The target is a DUF6894 domain-containing protein.

Target sequence: MPRYFFNTRIGDELIVDPDGEDLRNPDRAWEVARQMILEVVKSEGTQPALLEAVIEVTDSDGEIVLEFPFTEALLDMPDQSATRH

Starting binder: RRRRYYRYEYFYYYIAAYLRERGAGEEAAEMSPERRRIIRRAARKMKRRLNPYFRRRGLPPFKQ

Co-folded model of the target and the binder:
């Protein structure tokens, strides 16, 4: 099963994922990247620093499969939360 | 450029493949308990990796 690495580019830094996740194909990696962002936002709330963050997914060959900005996942949320804390 | 990889280029490719195959790779049908666990684990690891960056910038780290 292919392995994909969910690196985070934030500011001028790249924070490397040393472990990765075993996923069937790039479509699953896209969904995981999207859902990772949504999970973080749901559990931690939003903060301005996340507006700079981009998930950079690579495969085991080091090829960039996709780049998913945090802001793009937030735009896909129908309602970030009603009124939340 | 590398920006063509992220939402637009990859999203277009994904949608085109879906429409061509008609239901193959339905995303909702693939949200298994195992997949939910992978997402939660990946998110937790990402938070752990981001916290040092936030601390260096004087920002509140994720609670985890």
């Amino acid at each position: 099963m292919p392995r994909y690495f969910f690196n985070t580019r934030i500011g001028d830094e790249l924070i490397v994922d040393p472990d990765g996740e075993d996923l069937r194909n790039p479509d699953r990696a896209w969904e995981v990247a999207r859902q990772m962002i949504l999970e973080v936002v749901k559990s931690e709330g939003t903060q301005p620093a996340l507006l700079e963050a981009v998930i950079e997914v690579t495969d085991s060959d080091g090829e960039i499969v996709l780049e998913f900005p945090f802001t793009e996942a937030l735009l896909d949320m129908p309602d970030q939360s009603a009124t939340r804390h | 450029r590398r920006r063509r990889y992220y939402r637009y280029e990859y999203f277009y490719y994904y949608i085109a493949a879906y429409l061509r195959e008609r239901g193959a790779g339905e995303e909702a049908a693939e949200m298994s308990p195992e997949r939910r666990r992978i997402i939660r684990r990946a998110a937790r690891k990402m938070k752990r990796r981001l916290n040092p960056y936030f601390r260096r910038r004087g920002l509140p780290p994720f609670k985890q």

All structures and binding outcomes described here were computed, and none was measured.

The binder bearing E27Q/A43E/L59R was predicted to hold the target far less well than the starting design, and no reliable complex could be modelled. Binder A43 had rested against target E39, so a glutamate there plausibly brought two negative charges together. Binder E27 had made no steady contact and L59 had only grazed target Q47 and A49, but neither swap can be cleared of blame. The start remained the working design.

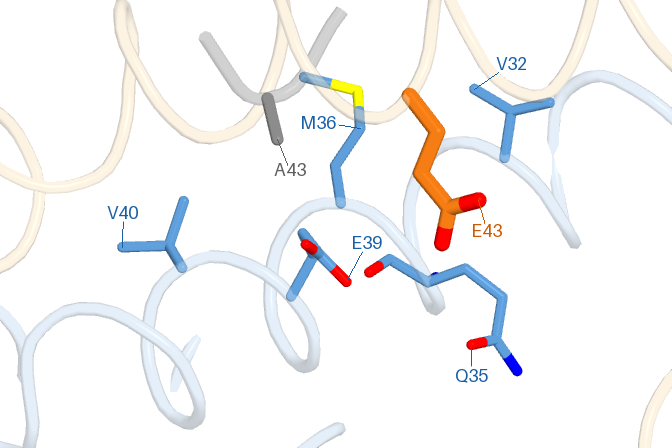
A43E laid onto the earlier pose near target M36, E39 and V40, with the old side chain gray, the new one orange and target residues blue. These views use one predicted model apiece and draw its polar contacts as dashes; the text follows the consensus of the predictions, so the two can differ.

Once A42F was made, the modelled interaction was severely undermined. Binder A42, in helix 3, had sat against target M36, and the phenylalanine design found no convincing placement. The likely reason is that a space suited to a methyl group could not take an aromatic ring.

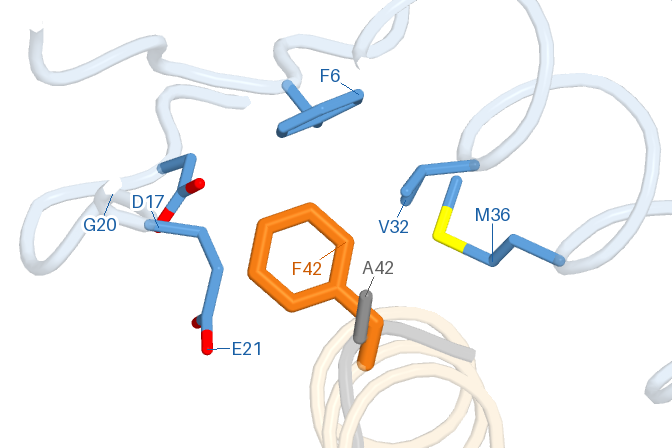
A42F among target F6, E21, V32 and M36.

The Y53A design lost predicted affinity. Farther along helix 3, the tyrosine had covered target I10, E13 and I15, whereas alanine reached only I15. The binder shifted and made some new contacts, but these apparently did not replace a broad ring lying across the target's strand residues.

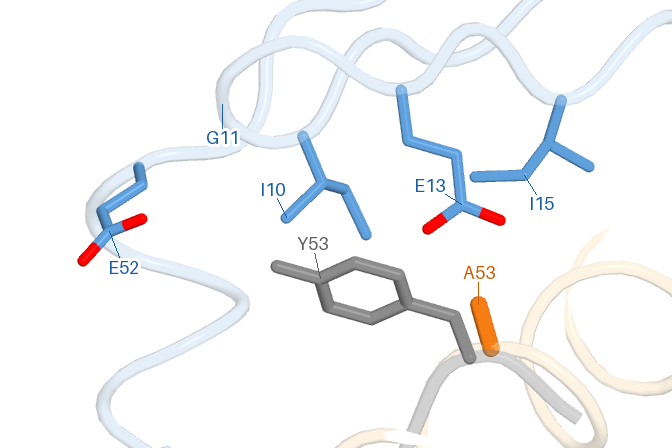
Y53A beside target I10, E13 and I15.

The computed outcome for Y6R/M46R/F54S was a loss against the working design, with no dependable pose. Binder M46 had nestled among target M36, V40, I55 and F70, a nonpolar setting where arginine's charge would probably be costly. However, binder Y6 had touched target E67 and P69, and binder F54 had touched target A49, so the damage may have been shared.

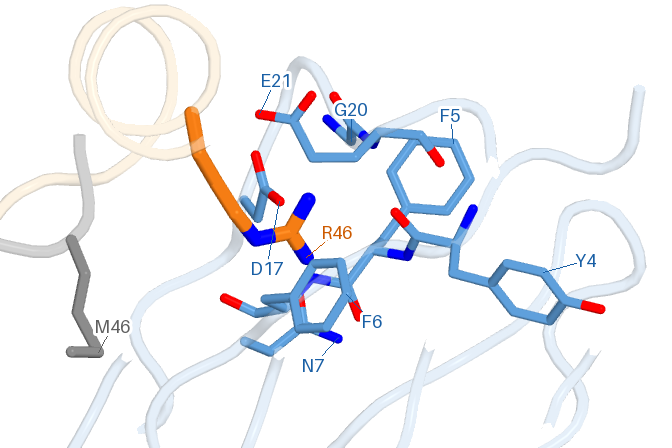
M46R laid onto the earlier pose, with target F6, D17 and E21.

Given Y6N/I15L/I38T, the design was expected to surpass the start in binding, and it became the working design. Binder N6 gave up the tyrosine's contacts, and T38 only brushed target E21, where isoleucine had covered E21 and L23. The pose shifted and helix 1 made new contacts: binder L15 met target M77, binder E9 met target P48, and binder Y12 met target V41 and L51. That repositioning may explain the gain, though no single swap can be credited.

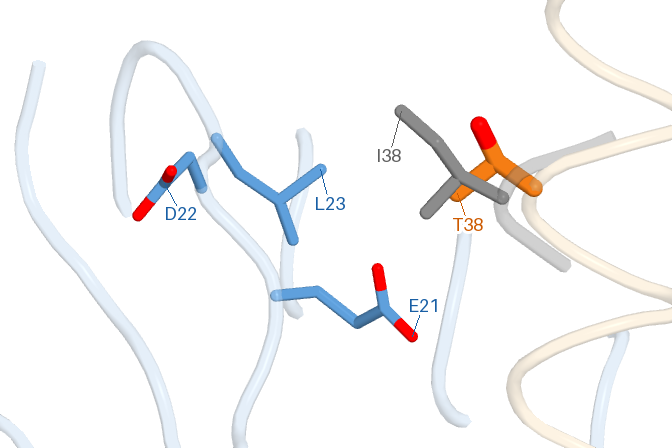
I38T near target E21, D22 and L23.

The binder carrying A16R/I39V/K63L was predicted to stick about as well as the working design, and the swaps were not kept. Binder R16 reached beyond target V41 to K42 and T46. Binder V39 still lay against target V32 and Q35, and binder L63 against target E44. Extra contacts need not bring a net benefit.

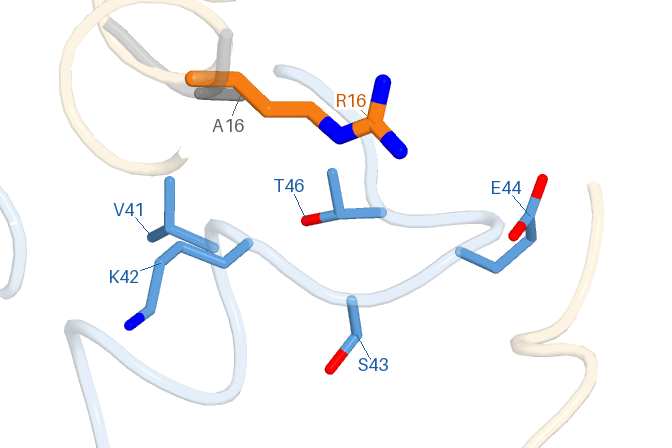
A16R beside target V41, K42 and T46.

With A42L in place, the predicted interaction was weakened. Leucine touched target E21 and M36 just as alanine had, while helix 1 lost contacts with target P48. Together with the phenylalanine result, this suggests that bulk at binder position 42 disturbs the seating of the whole binder.

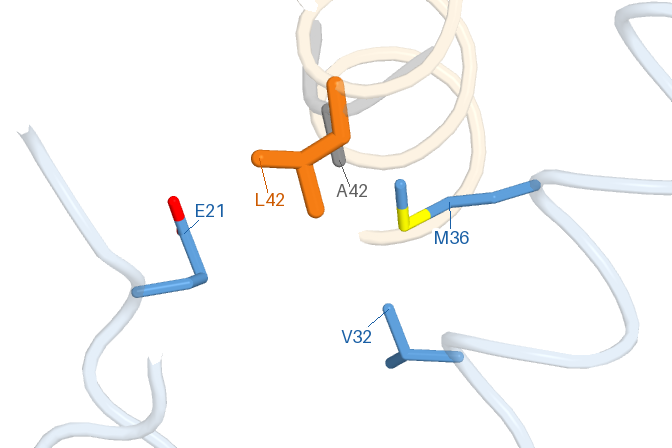
A42L with target E21, V32 and M36.

The Y13F/R20L/R35K design gave up affinity in the model. Binder residue 13 moved from target Q47 and P48 to T46, L51 and L74. Binder L20 lay against target L38 and M77 but could not supply arginine's hydrogen bond to the target K42 backbone. Binder K35 kept the salt bridge to target E31, making the helix 1 swaps the likelier causes, especially as binder Y12 also lost contacts.

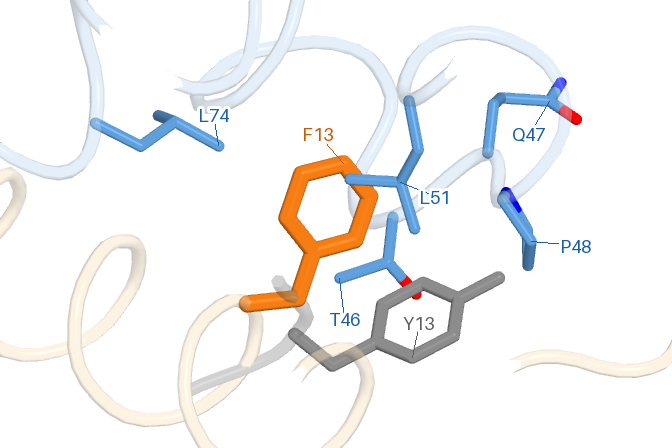
Y13F near target T46, P48 and L51, with the old binder laid onto the new pose.

For M31L/I39V/R57N, the predicted result was a loss of binding. Binder L31 scarcely reached target Q35, where methionine had rested, and neutral N57 lost the salt bridge to target E13. Binder V39 retained its contacts and had appeared in an earlier neutral design, so suspicion falls mainly on the other two swaps.

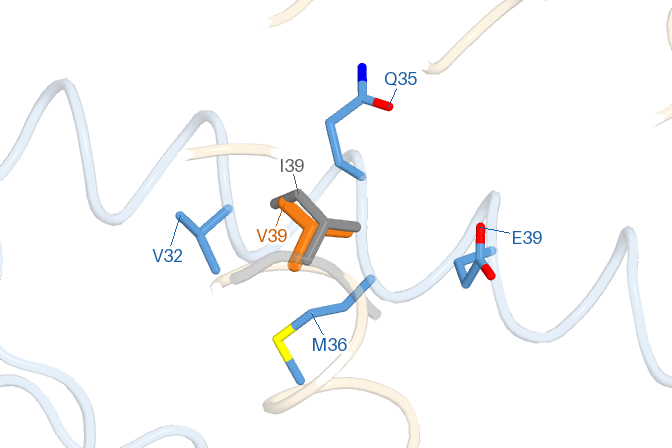
I39V beside target V32 and Q35.

Given A16L, the binder was expected to fall short of the working design. Alanine had fitted against target V41, but leucine only skimmed V41 and K42, and the pose shifted, drawing binder Y12 off target V41 and Q47. Since arginine had been tolerated here alongside other swaps, leucine's branched shape may matter more than its size.

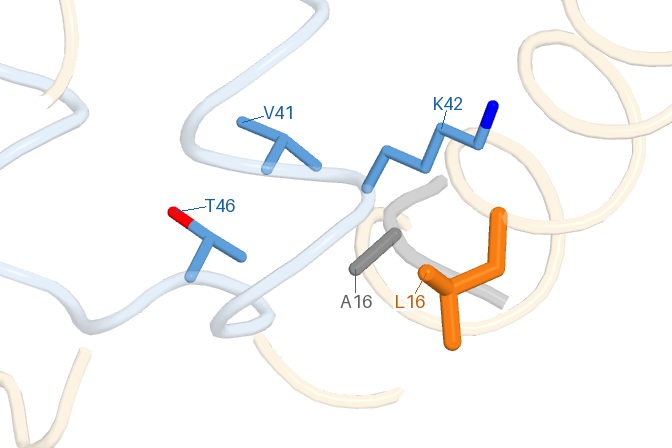
A16L near target V41, K42 and T46.

The binder bearing F62T was modelled as holding on about as well as the working design, which stayed unchanged. This loop phenylalanine had touched target V40, S43, G45 and T46. Threonine kept contact with target G45 and hydrogen-bonded to its backbone, perhaps offsetting the loss of the ring.

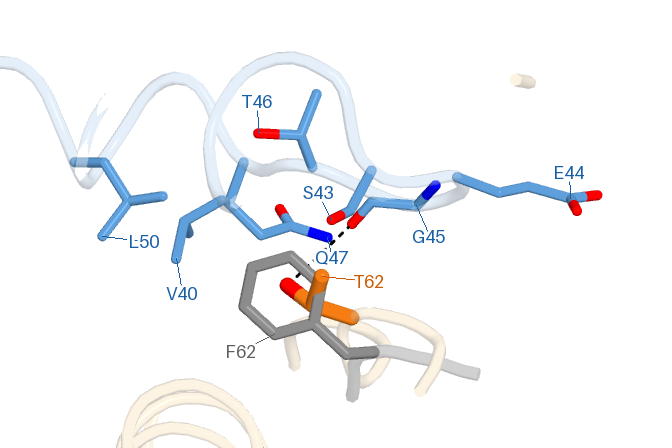
F62T with target V40, S43, G45 and T46.

Once Y12I was made, the computed interaction was undermined. The tyrosine had lain among target V41, T46, Q47, P48, L51 and L74, hydrogen-bonding to T46 and the Q47 backbone. Isoleucine, shorter and without a hydroxyl, made no lasting contact, and neighbouring helix 1 contacts fell away as the binder shifted.

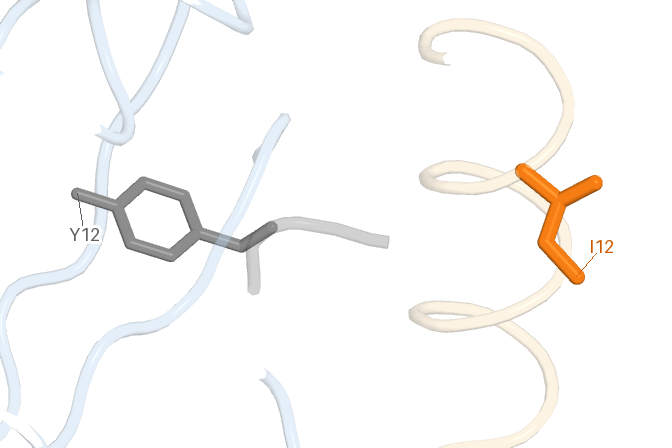
Y12I with the old binder laid onto the new pose and no target residue close enough to draw.

The L19Y/I39F/R41Y design roughly kept its predicted affinity and was not carried forward. Binder Y19 added hydrogen bonds to the backbone of target A73 and L74, and binder F39 extended to target E31. Against that, salt bridges from binder R41 and K45 to target E21 and D19 disappeared. The gains and losses may have cancelled.

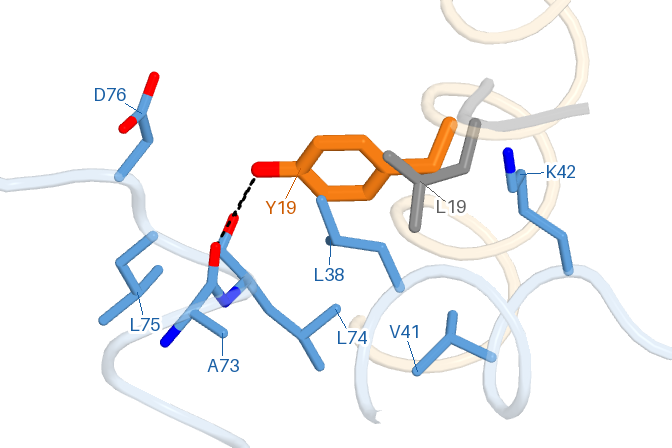
L19Y among target L38, K42, A73 and L74.

The modelled outcome for R57H, relative to the working design, was a loss. Histidine, shorter than arginine and mostly uncharged, only grazed target E13 where there had been a salt bridge. The pose also moved, loosening binder Y12. As with asparagine, the result suggests that a long, positive side chain suits this position.

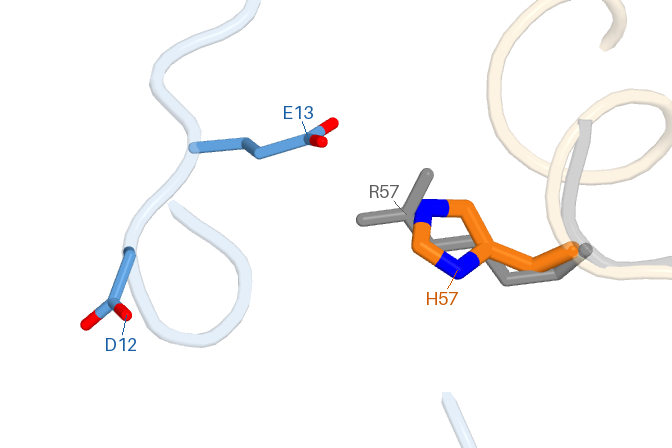
R57H beside target D12 and E13.

With L15I/E26A/F62L, the binder was expected to outperform the working design, and it took over that role. Binder I15 touched target L74 as well as M77, broadening a nonpolar contact. Binder A26 lost a faint touch on target P78, and binder L62 sat more lightly than phenylalanine. Elsewhere, binder E27 gained a salt bridge to target R34, and binder K63 a backbone hydrogen bond to target E44. The swaps' individual contributions cannot be separated.

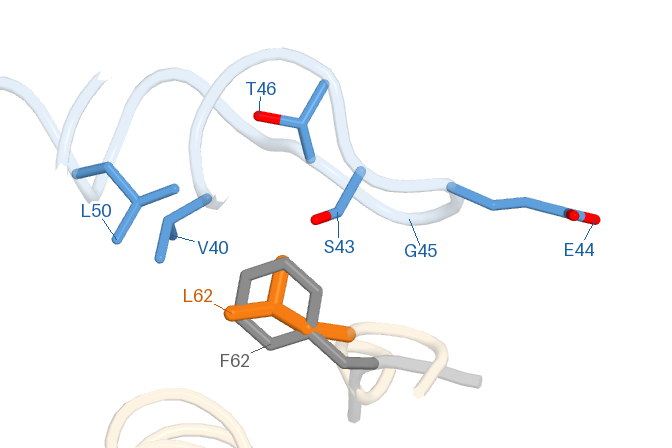
F62L near target V40, E44, G45, T46 and L50.

The binder bearing E30R was predicted to stick better than the working design, and the swap was kept. Neither side chain at this helix 2 position made steady contact with the target, so the contacts do not explain the gain. One possibility is longer-range attraction, since the target is acidic overall.

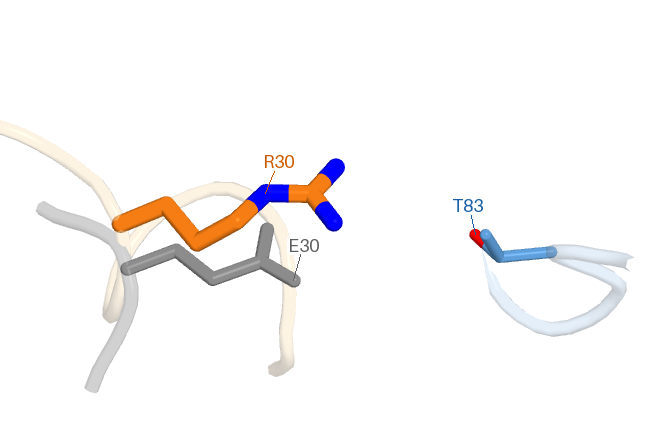
E30R with target T83.

Once Y12L was made, the predicted interaction weakened. Leucine retained contact with target V41, Q47, P48 and L51, but lost T46, L50 and L74 along with the hydrogen bonds. With isoleucine also faring worse, nonpolar bulk alone seems insufficient here, although neither swap separates the value of the ring from that of its hydroxyl.

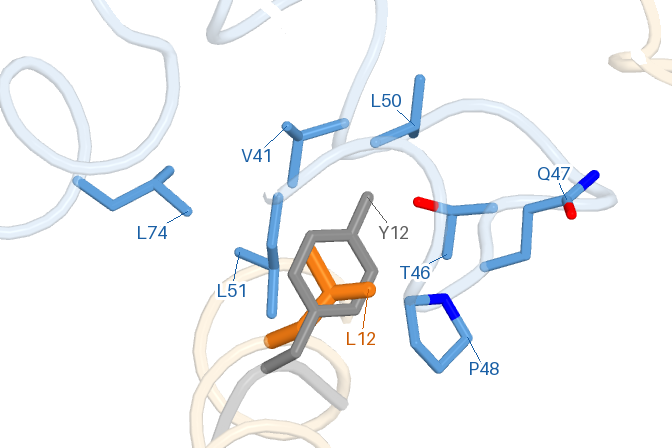
Y12L among target V41, T46, Q47, P48 and L51.

The best design overall carried Y6N/I38T/E26A/F62L/E30R, with position 15 back at its original isoleucine. It was predicted to bind far better than the start, with a confidently modelled interface.

Final binder: RRRRYNRYEYFYYYIAAYLRERGAGAEAARMSPERRRTIRRAARKMKRRLNPYFRRRGLPPLKQ

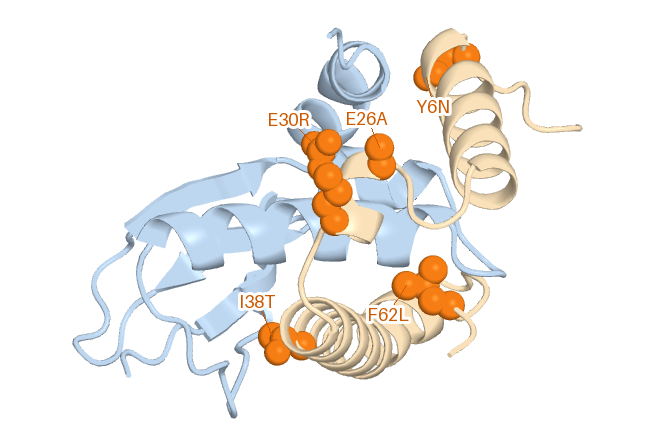
The final complex, with the target pale blue, the binder pale orange and side chains that differ from the start as orange spheres.

The predictions favor a binder that grips this target mainly through helices 1 and 3. On helix 1, they favor tyrosine at 12 for packing and hydrogen bonding around target T46 and Q47, with nonpolar residues at 15 and 19 facing target M77. On helix 3, they favor alanine at 42 and an aromatic ring at 53. Combined swaps suggest, less firmly, keeping position 43 small and uncharged and position 46 nonpolar.

Positive side chains suit the surroundings: binder R41, K45, R49 and R56 paired with target E21, D19, D17 and E13, respectively. Arginine was also preferred at binder positions 30 and 57, although neither held a steady contact in the final model. Binder positions 39 and 62 appeared tolerant of change. The predictions argue against bulk at 42, leucine at 16, aliphatic replacements for Y12 and removing the charge at 57.